# Designing an antibody Fv against a T9SS sorting domain protein

The starting design was an antibody Fv modelled against a T9SS type A sorting domain-containing protein from a Flavobacteriales bacterium. All structures and binding effects here were computed rather than measured, and may be mistaken.

Target: MKRTLPHLLRSVSLLSLLAISAPAFSGSGECKTTANMNVQCSRASALLQIHVGNCKKIGKVVMQITDTQGRVLYREEGKAMTGELVRRLDKGVFPRGTHTLTVVAKDFAITQRFTIE

Starting design: VH: EVQLVESGGGLVQPGGSLRLSCVASGLTKTHSEESWVRQAPGKGLEWVSAIIDILDLTYYSDSVKGRFTISRDSSMNTLYLQMDSLRVEDTAVYFCARNDFNPYVNNILSKSHTEYWGQGTLVTVSS VL: QSVVTQPPSVSAAPGQKVTISCSGGSFGSGDDDLSWYQQLPGTAPKLLIYDLFMRASGIPDRFSGSKSGTSATLDITGLQTGDEADYYCGTDDDDEFTWVFGGGTKLTVL

The predicted pose of the binder on its target:
Amino acid sequence: MKRTLPHLLRSVSLLSLLAISAPAFSGSGECKTTANMNVQCSRASALLQIHVGNCKKIGKVVMQITDTQGRVLYREEGKAMTGELVRRLDKGVFPRGTHTLTVVAKDFAITQRFTIE
Amino acid sequence: EVQLVESGGGLVQPGGSLRLSCVASGLTKTHSEESWVRQAPGKGLEWVSAIIDILDLTYYSDSVKGRFTISRDSSMNTLYLQMDSLRVEDTAVYFCARNDFNPYVNNILSKSHTEYWGQGTLVTVSS
Amino acid sequence: QSVVTQPPSVSAAPGQKVTISCSGGSFGSGDDDLSWYQQLPGTAPKLLIYDLFMRASGIPDRFSGSKSGTSATLDITGLQTGDEADYYCGTDDDDEFTWVFGGGTKLTVL
Repeated sequence: MKRTLPHLLRSVSLLSLLAISAPAFSGSGECKTTANMNVQCSRASALLQIHVGNCKKIGKVVMQITDTQGRVLYREEGKAMTGELVRRLDKGVFPRGTHTLTVVAKDFAITQRFTIE
Repeated sequence: EVQLVESGGGLVQPGGSLRLSCVASGLTKTHSEESWVRQAPGKGLEWVSAIIDILDLTYYSDSVKGRFTISRDSSMNTLYLQMDSLRVEDTAVYFCARNDFNPYVNNILSKSHTEYWGQGTLVTVSS
Repeated sequence: QSVVTQPPSVSAAPGQKVTISCSGGSFGSGDDDLSWYQQLPGTAPKLLIYDLFMRASGIPDRFSGSKSGTSATLDITGLQTGDEADYYCGTDDDDEFTWVFGGGTKLTVL
């Protein structure tokens, strides 16, 4: 009962389909995924929540939010000793409109636009 | 293809100053991490400094911190290394190196993936 | 600044295999951000392996990277006289943006 093909087929749903999946990887500790970032800017919350995930330890990190004209509205330098970084910012200190969030660490640089309404 | 050409090396006395340049060509419209790496005669490679253009982040090895300044001019695709208070132990061939990335698409910024190298410029610090 | 250790030299005959080790820096703490470079005499370094296992563009599969215990290793199989060069590993310096190279390994093909 060591075959993983059936559940890999279910999990490779690239958003829900009957999946075609590759065999399971060996789990050798390789980090081959890109970093990810989720920015939650709900009208129901006074908070702007930023979640960065990386398969390697993040380490030293610089985070910056700019407006459409490139003006720096927020800048932070820090260190995360795991693969996850979470920040909750007061949404009210940012004007309405489109913003650009950039996060730079030793292994990744990720940029995402978000809008405050 | 990306090509990097260093210049500005030469002979200088201890305590003097020199500015190195590295001109890049064949670039696409992407972001970059650019570095200086040096090699003293008969010795190994030593990382010196890097700049990441997306936030203009600069970093230095302890051996040069406070004496060297890395900078770039994006309009001329040129990387600089301003070297002040030079010492005999700064004598080396200086290479520039470059890694490109796109933070909207492929966000991997791997210093280990430094693919483009110049051929180096020699700096000699001697009395 | 961290010390990254490599053997100073290795040698083998054409067609044989060599293994070059690299340890120290942040690598021994479980970080996989490590690369290997070849430097032929009188030339700039050339990237061989990045992110511990990944061959750079145009590098033949007789060059491979791996991990053995707390060390990274570069394997070169089917040695050719053109492989005679200095080989360096590089790794990040303890979760900082800074970088450090190993002392280098001279490969002689006899």

Numbering is sequential along each chain. Binder residues are labelled VH or VL; all others are the target's.

At the start, CDR-H2 rested on strand residues Val62, Gln64, Thr102 and Val104. CDR-H3 ran along the target from Asp107 to Arg113, making backbone hydrogen bonds. Acidic VL loops formed salt bridges with Lys57, Lys60, Lys79 and Lys106. Each step edited the template, meaning the best design so far, and was compared with it.

Step 1. VH Tyr59Gln with VL Asp33Met came out about level in the prediction, leaving the template unchanged. VL Met33 lay against Lys56, replacing an aspartate uncomfortably near Asp107, while VH 59 was marginal in either form. VL Asp31 lost its salt bridge to Lys106, so gains and losses may have cancelled.

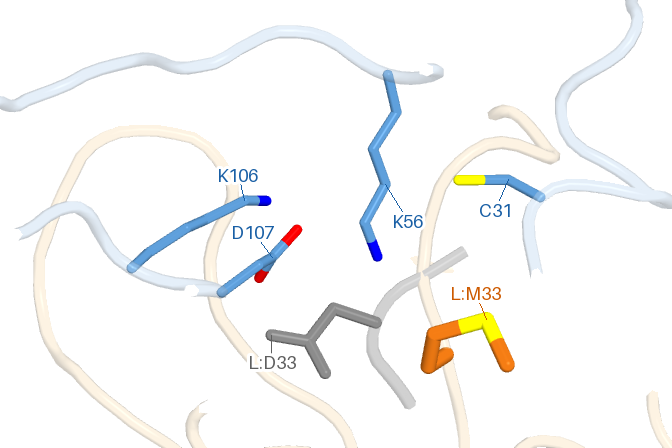
VL Asp33Met near Lys56, Lys106 and Asp107, with the old side chain gray, the new one orange and target residues blue. The close-ups each come from a single predicted structure, whose polar contacts are dashed; a bond that most other predictions lack is treated as absent in the text.

Step 2. VH Glu33Arg with VL Phe97Asp came out ahead in the prediction and became the template. VL Phe97 had covered Lys60, Val62 and Val104 through Lys106; the aspartate instead hydrogen-bonded to the Lys60 backbone. The pose shifted, bringing VH Leu57 onto Lys60 and the VH Leu55 backbone to Arg75. A small acid plausibly suited this lysine-rich surface, though VH 33, without lasting contacts in either form, could have acted indirectly.

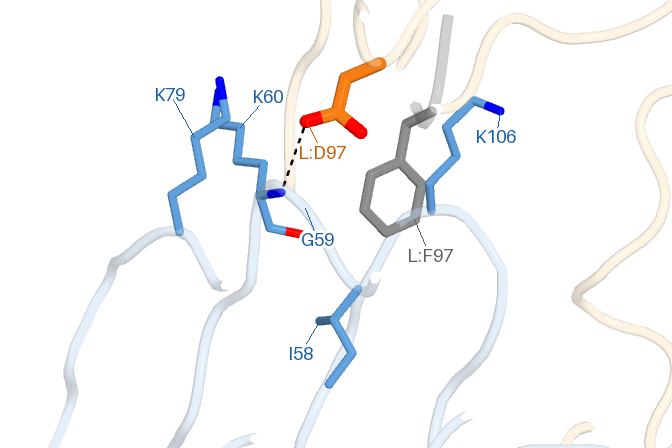
VL Phe97Asp near Gly59, Lys60 and Lys79, with the old binder laid onto the new pose.

Step 3. VH Leu109Val with VL Asp33Tyr made little predicted difference and was not kept. VH Leu109 had lain against Asp107, Phe108 and Ala109, whereas the shorter valine only grazed Asp107. VL 33 went from no stable contact to brushing Cys31 and Lys56. The leucine's packing seemed dispensable.

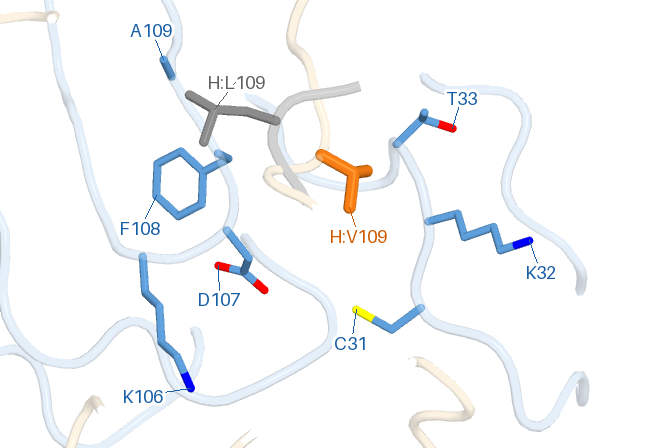
VH Leu109Val beside Asp107, Phe108 and Ala109.

Step 4. VH Thr58Pro with VL Asp97Phe was less likely to bind, by the model, and was dropped. Both positions lost their hydrogen bonds to Lys60; proline has no backbone NH to donate. The restored phenylalanine packed broadly, but the pose shifted and VH Leu57 left Lys60 and Val104. Together with step 2, this suggested that polar anchoring at Lys60 mattered more than aromatic bulk.

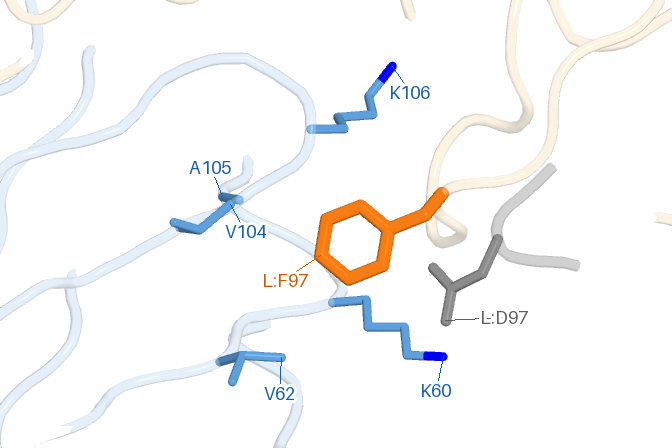
VL Asp97Phe near Lys60, Val62 and Lys106, with the old binder laid onto the new pose.

Step 5. VH Leu55Glu with VL Asp92Asn fell behind in the prediction, so the template stood. VH Glu55 gained a salt bridge to Arg75 and a hydrogen bond to Gln64, but gave up the leucine's contact with Thr102 and Val104. VL Asn92 kept just a hydrogen bond to Lys106, where the aspartate had bridged Lys56 and Lys106. Either loss could have outweighed the new bonds.

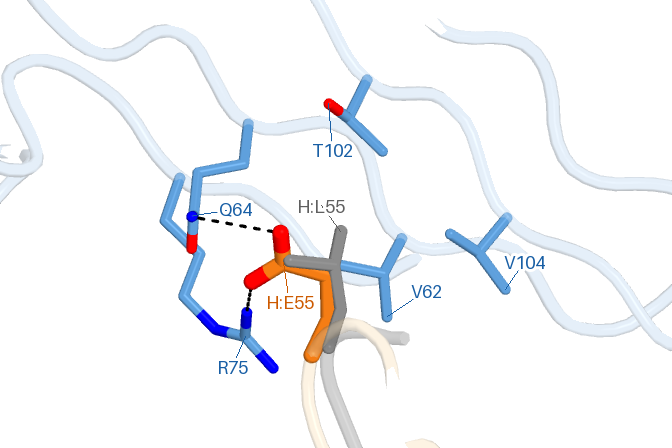
VH Leu55Glu among Val62, Gln64, Arg75, Thr102 and Val104.

Step 6. The model rated VH Leu55Phe with VH Asn107Val less likely to bind, and both were discarded. VH Phe55 covered the same four residues as leucine but lost the backbone bond to Arg75, and VH Ile52 left Val104. VH Val107 kept Thr34 and added Ile110, while its neighbours gained backbone bonds. The ring may have been too bulky, but the valine could not be cleared of blame.

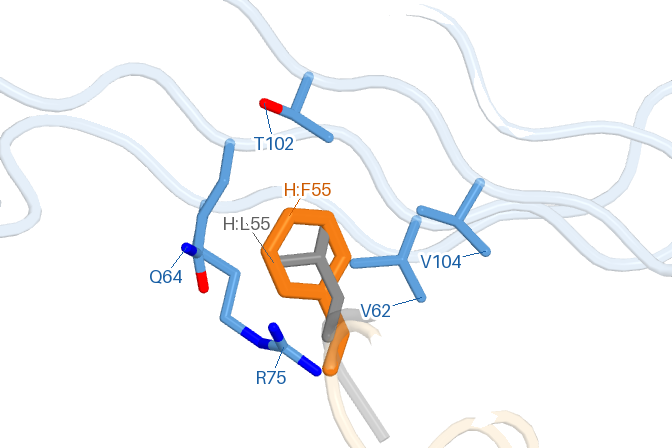
VH Leu55Phe over Val62, Gln64, Thr102 and Val104.

Step 7. VL Asp92Asn with VL Trp99Tyr came out behind in the prediction and was set aside. VL 92 again lost both salt bridges, and the smaller tyrosine failed to keep the tryptophan's contact with Lys106. Relief from repulsion by Asp107 evidently did not compensate. Two setbacks involving VL Asn92 pointed to a need for charge there, although neither isolated it.

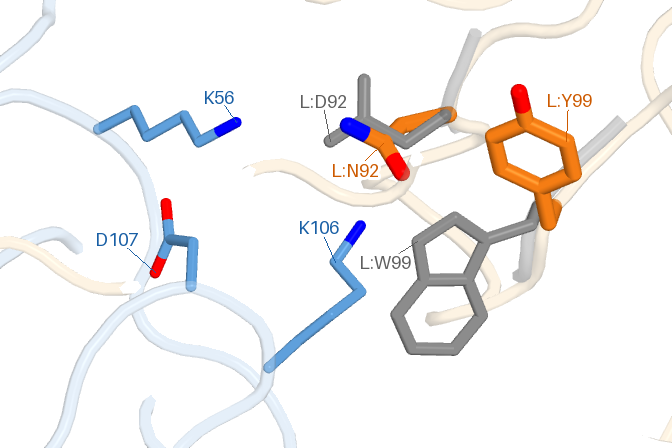
VL Asp92Asn and VL Trp99Tyr near Lys56, Lys106 and Asp107.

Step 8. VH Tyr59Asp with VL Gly28Arg also trailed the template in the prediction and was dropped. In this pose, unlike in step 1, VH Tyr59 lay against Lys60 and Lys106 and hydrogen-bonded to the Lys106 backbone. Aspartate scarcely reached Lys60, and VL Asp97 traded its bond to that residue's backbone for salt bridges to Lys57 and Lys79. VL 28 made no lasting contact either way, so losing the tyrosine was the likelier cause.

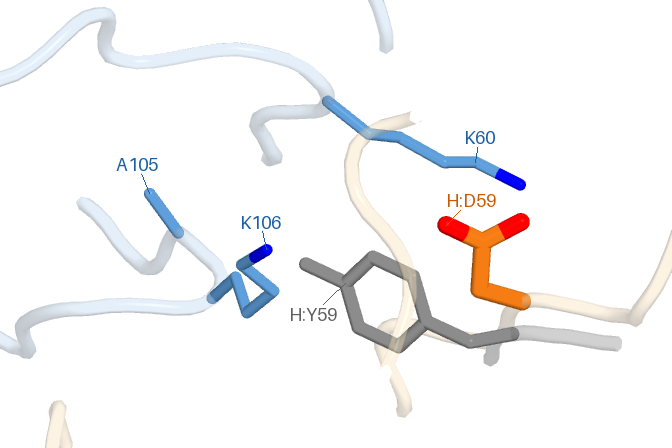
VH Tyr59Asp near Lys60, Ala105 and Lys106.

Step 9. VH Leu57Val with VH Tyr104Gly was more likely to bind, by the model, and both were carried forward. Valine retained Lys60, Val62 and Val104, giving up only Ala105, while glycine abandoned the tyrosine's contact with Thr111. The contacts did not explain the gain; a snugger fit or a freer CDR-H3 was possible.

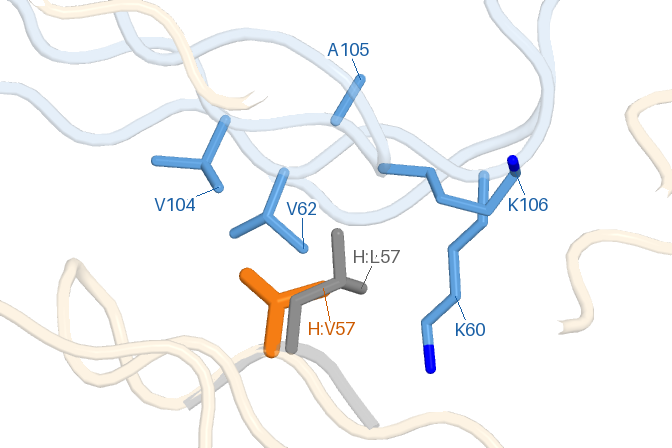
VH Leu57Val against Lys60, Val62 and Val104.

Step 10. VH Leu55Arg with VH Asn107Met came out far behind in the prediction and was not kept. Arginine hydrogen-bonded to Gln64 and Thr102 but lost the leucine's hold on Val62 and Met63, and VH Val57 left Lys60. VH 107 went from grazing Ala109 to packing and backbone bonding there. A positive charge on a partly nonpolar patch near Arg75 was the more plausible culprit.

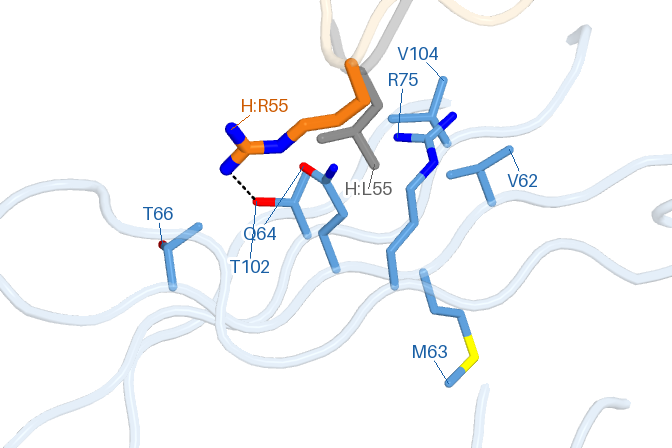
VH Leu55Arg near Val62, Gln64, Arg75 and Thr102.

Step 11. VH Leu109Gln with VH Ser110Val moved ahead in the prediction, giving a new template. VH 109 switched from Asp107 and Phe108 to Thr34. VH Val110 kept the serine's backbone bond to Asp107 and added packing on Lys106, Asp107 and Phe108. Nearby, VH Asn106 bonded to the Thr111 backbone and VH Asn107 to that of Ala35. Valine favors extended backbones and may have steadied this pairing, though the glutamine could have shared the credit.

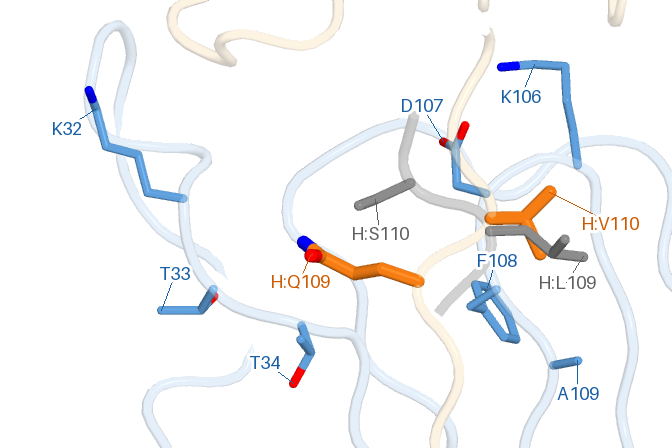
VH Leu109Gln and VH Ser110Val near Thr34, Lys106, Asp107 and Phe108.

Step 12. With VH Asn106Leu and VH Ile108Val, predicted binding hardly moved, and the template stayed. VH Leu106 added packing on Thr111, while VH Val108 lost it on Ala109. Both kept their backbone bonds to those residues, which probably mattered more than the side chains.

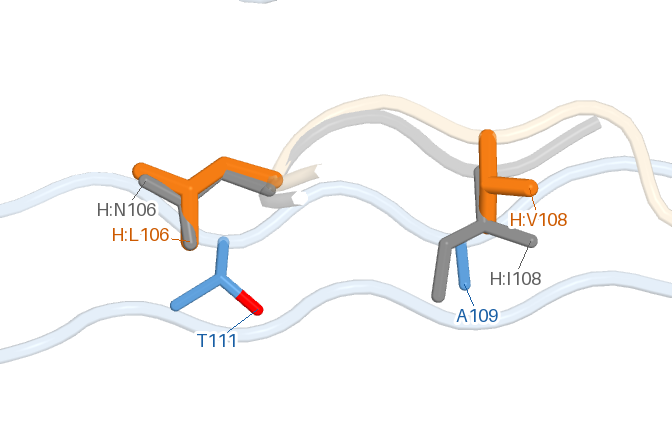
VH Asn106Leu and VH Ile108Val alongside Ala109 and Thr111.

Step 13. VL Asp31Glu with VL Asp97Glu roughly tied in the prediction and was not adopted. VL 31 left Cys31 but kept its salt bridge to Lys56. VL 97 kept Gly59 and the Lys60 backbone bond, adding some packing on Lys60. Either length of acid seemed acceptable.

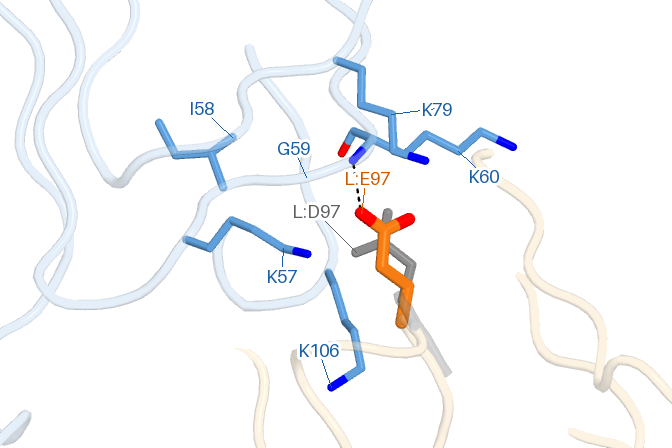
VL Asp97Glu near Gly59, Lys60 and Lys79.

Step 14. VL Ser29His with VL Asp94Tyr was about as likely to bind as the template, by the model, and was left out. VL 29 only brushed the target in either form. VL Tyr94 merely grazed Lys57, giving up salt bridges to Lys56 and Lys106 but also repulsion from Asp107. With VL Asp92 serving the same lysines, this acid may have been redundant.

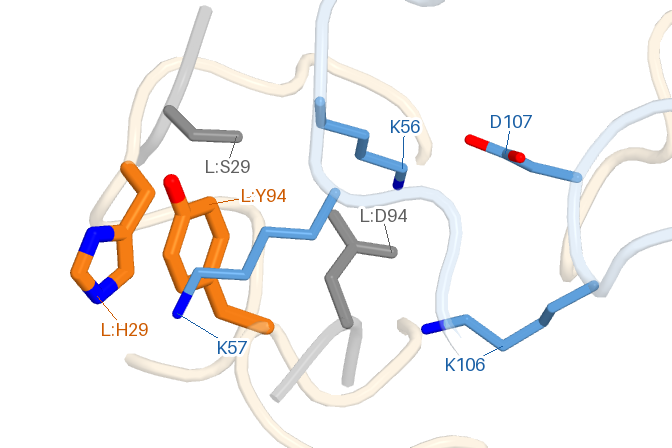
VL Asp94Tyr and VL Ser29His, with Lys56, Lys57, Lys106 and Asp107.

The best design came from step 11 and was far ahead of the start in the prediction, with a confidently modelled interface. It carried VH Glu33Arg, VH Leu57Val, VH Tyr104Gly, VH Leu109Gln, VH Ser110Val and VL Phe97Asp.

Final design: VH: EVQLVESGGGLVQPGGSLRLSCVASGLTKTHSRESWVRQAPGKGLEWVSAIIDILDVTYYSDSVKGRFTISRDSSMNTLYLQMDSLRVEDTAVYFCARNDFNPGVNNIQVKSHTEYWGQGTLVTVSS VL: QSVVTQPPSVSAAPGQKVTISCSGGSFGSGDDDLSWYQQLPGTAPKLLIYDLFMRASGIPDRFSGSKSGTSATLDITGLQTGDEADYYCGTDDDDEDTWVFGGGTKLTVL

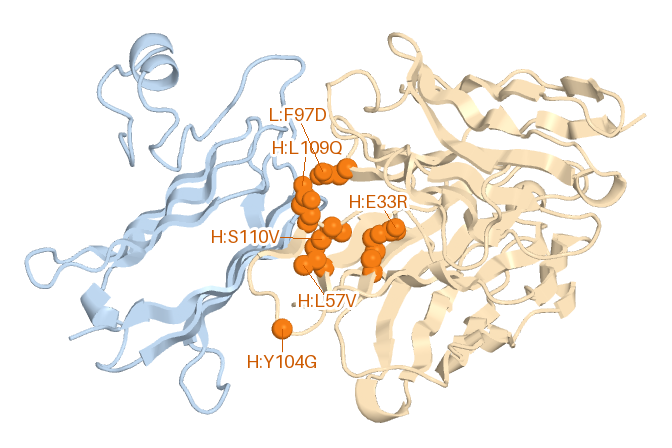
The final complex, with the target pale blue, the binder pale orange and side chains that differ from the start as orange spheres.

Although edits always came in pairs, the predictions favored three features. The first was aliphatic cover for the patch around Val62 and Val104, from VH Ile52, VH Ile54, VH Leu55 and VH Val57. The second was CDR-H3 backbone pairing with Asp107, Ala109 and Thr111, with a small branched side chain at VH 110. The third was a mixed grip on the lysines: acids at VL 92 and VL 97, a backbone bond from VH Thr58 to Lys60, and aromatics at VH 59 and VL 99 against Lys106.

The predictions disfavored designs with a charged or aromatic residue at VH 55, a hydrophobic replacement for VH Asn107, proline at VH 58, phenylalanine at VL 97 or a neutralized VL 92. New salt bridges did not rescue designs that lost packing or backbone anchors.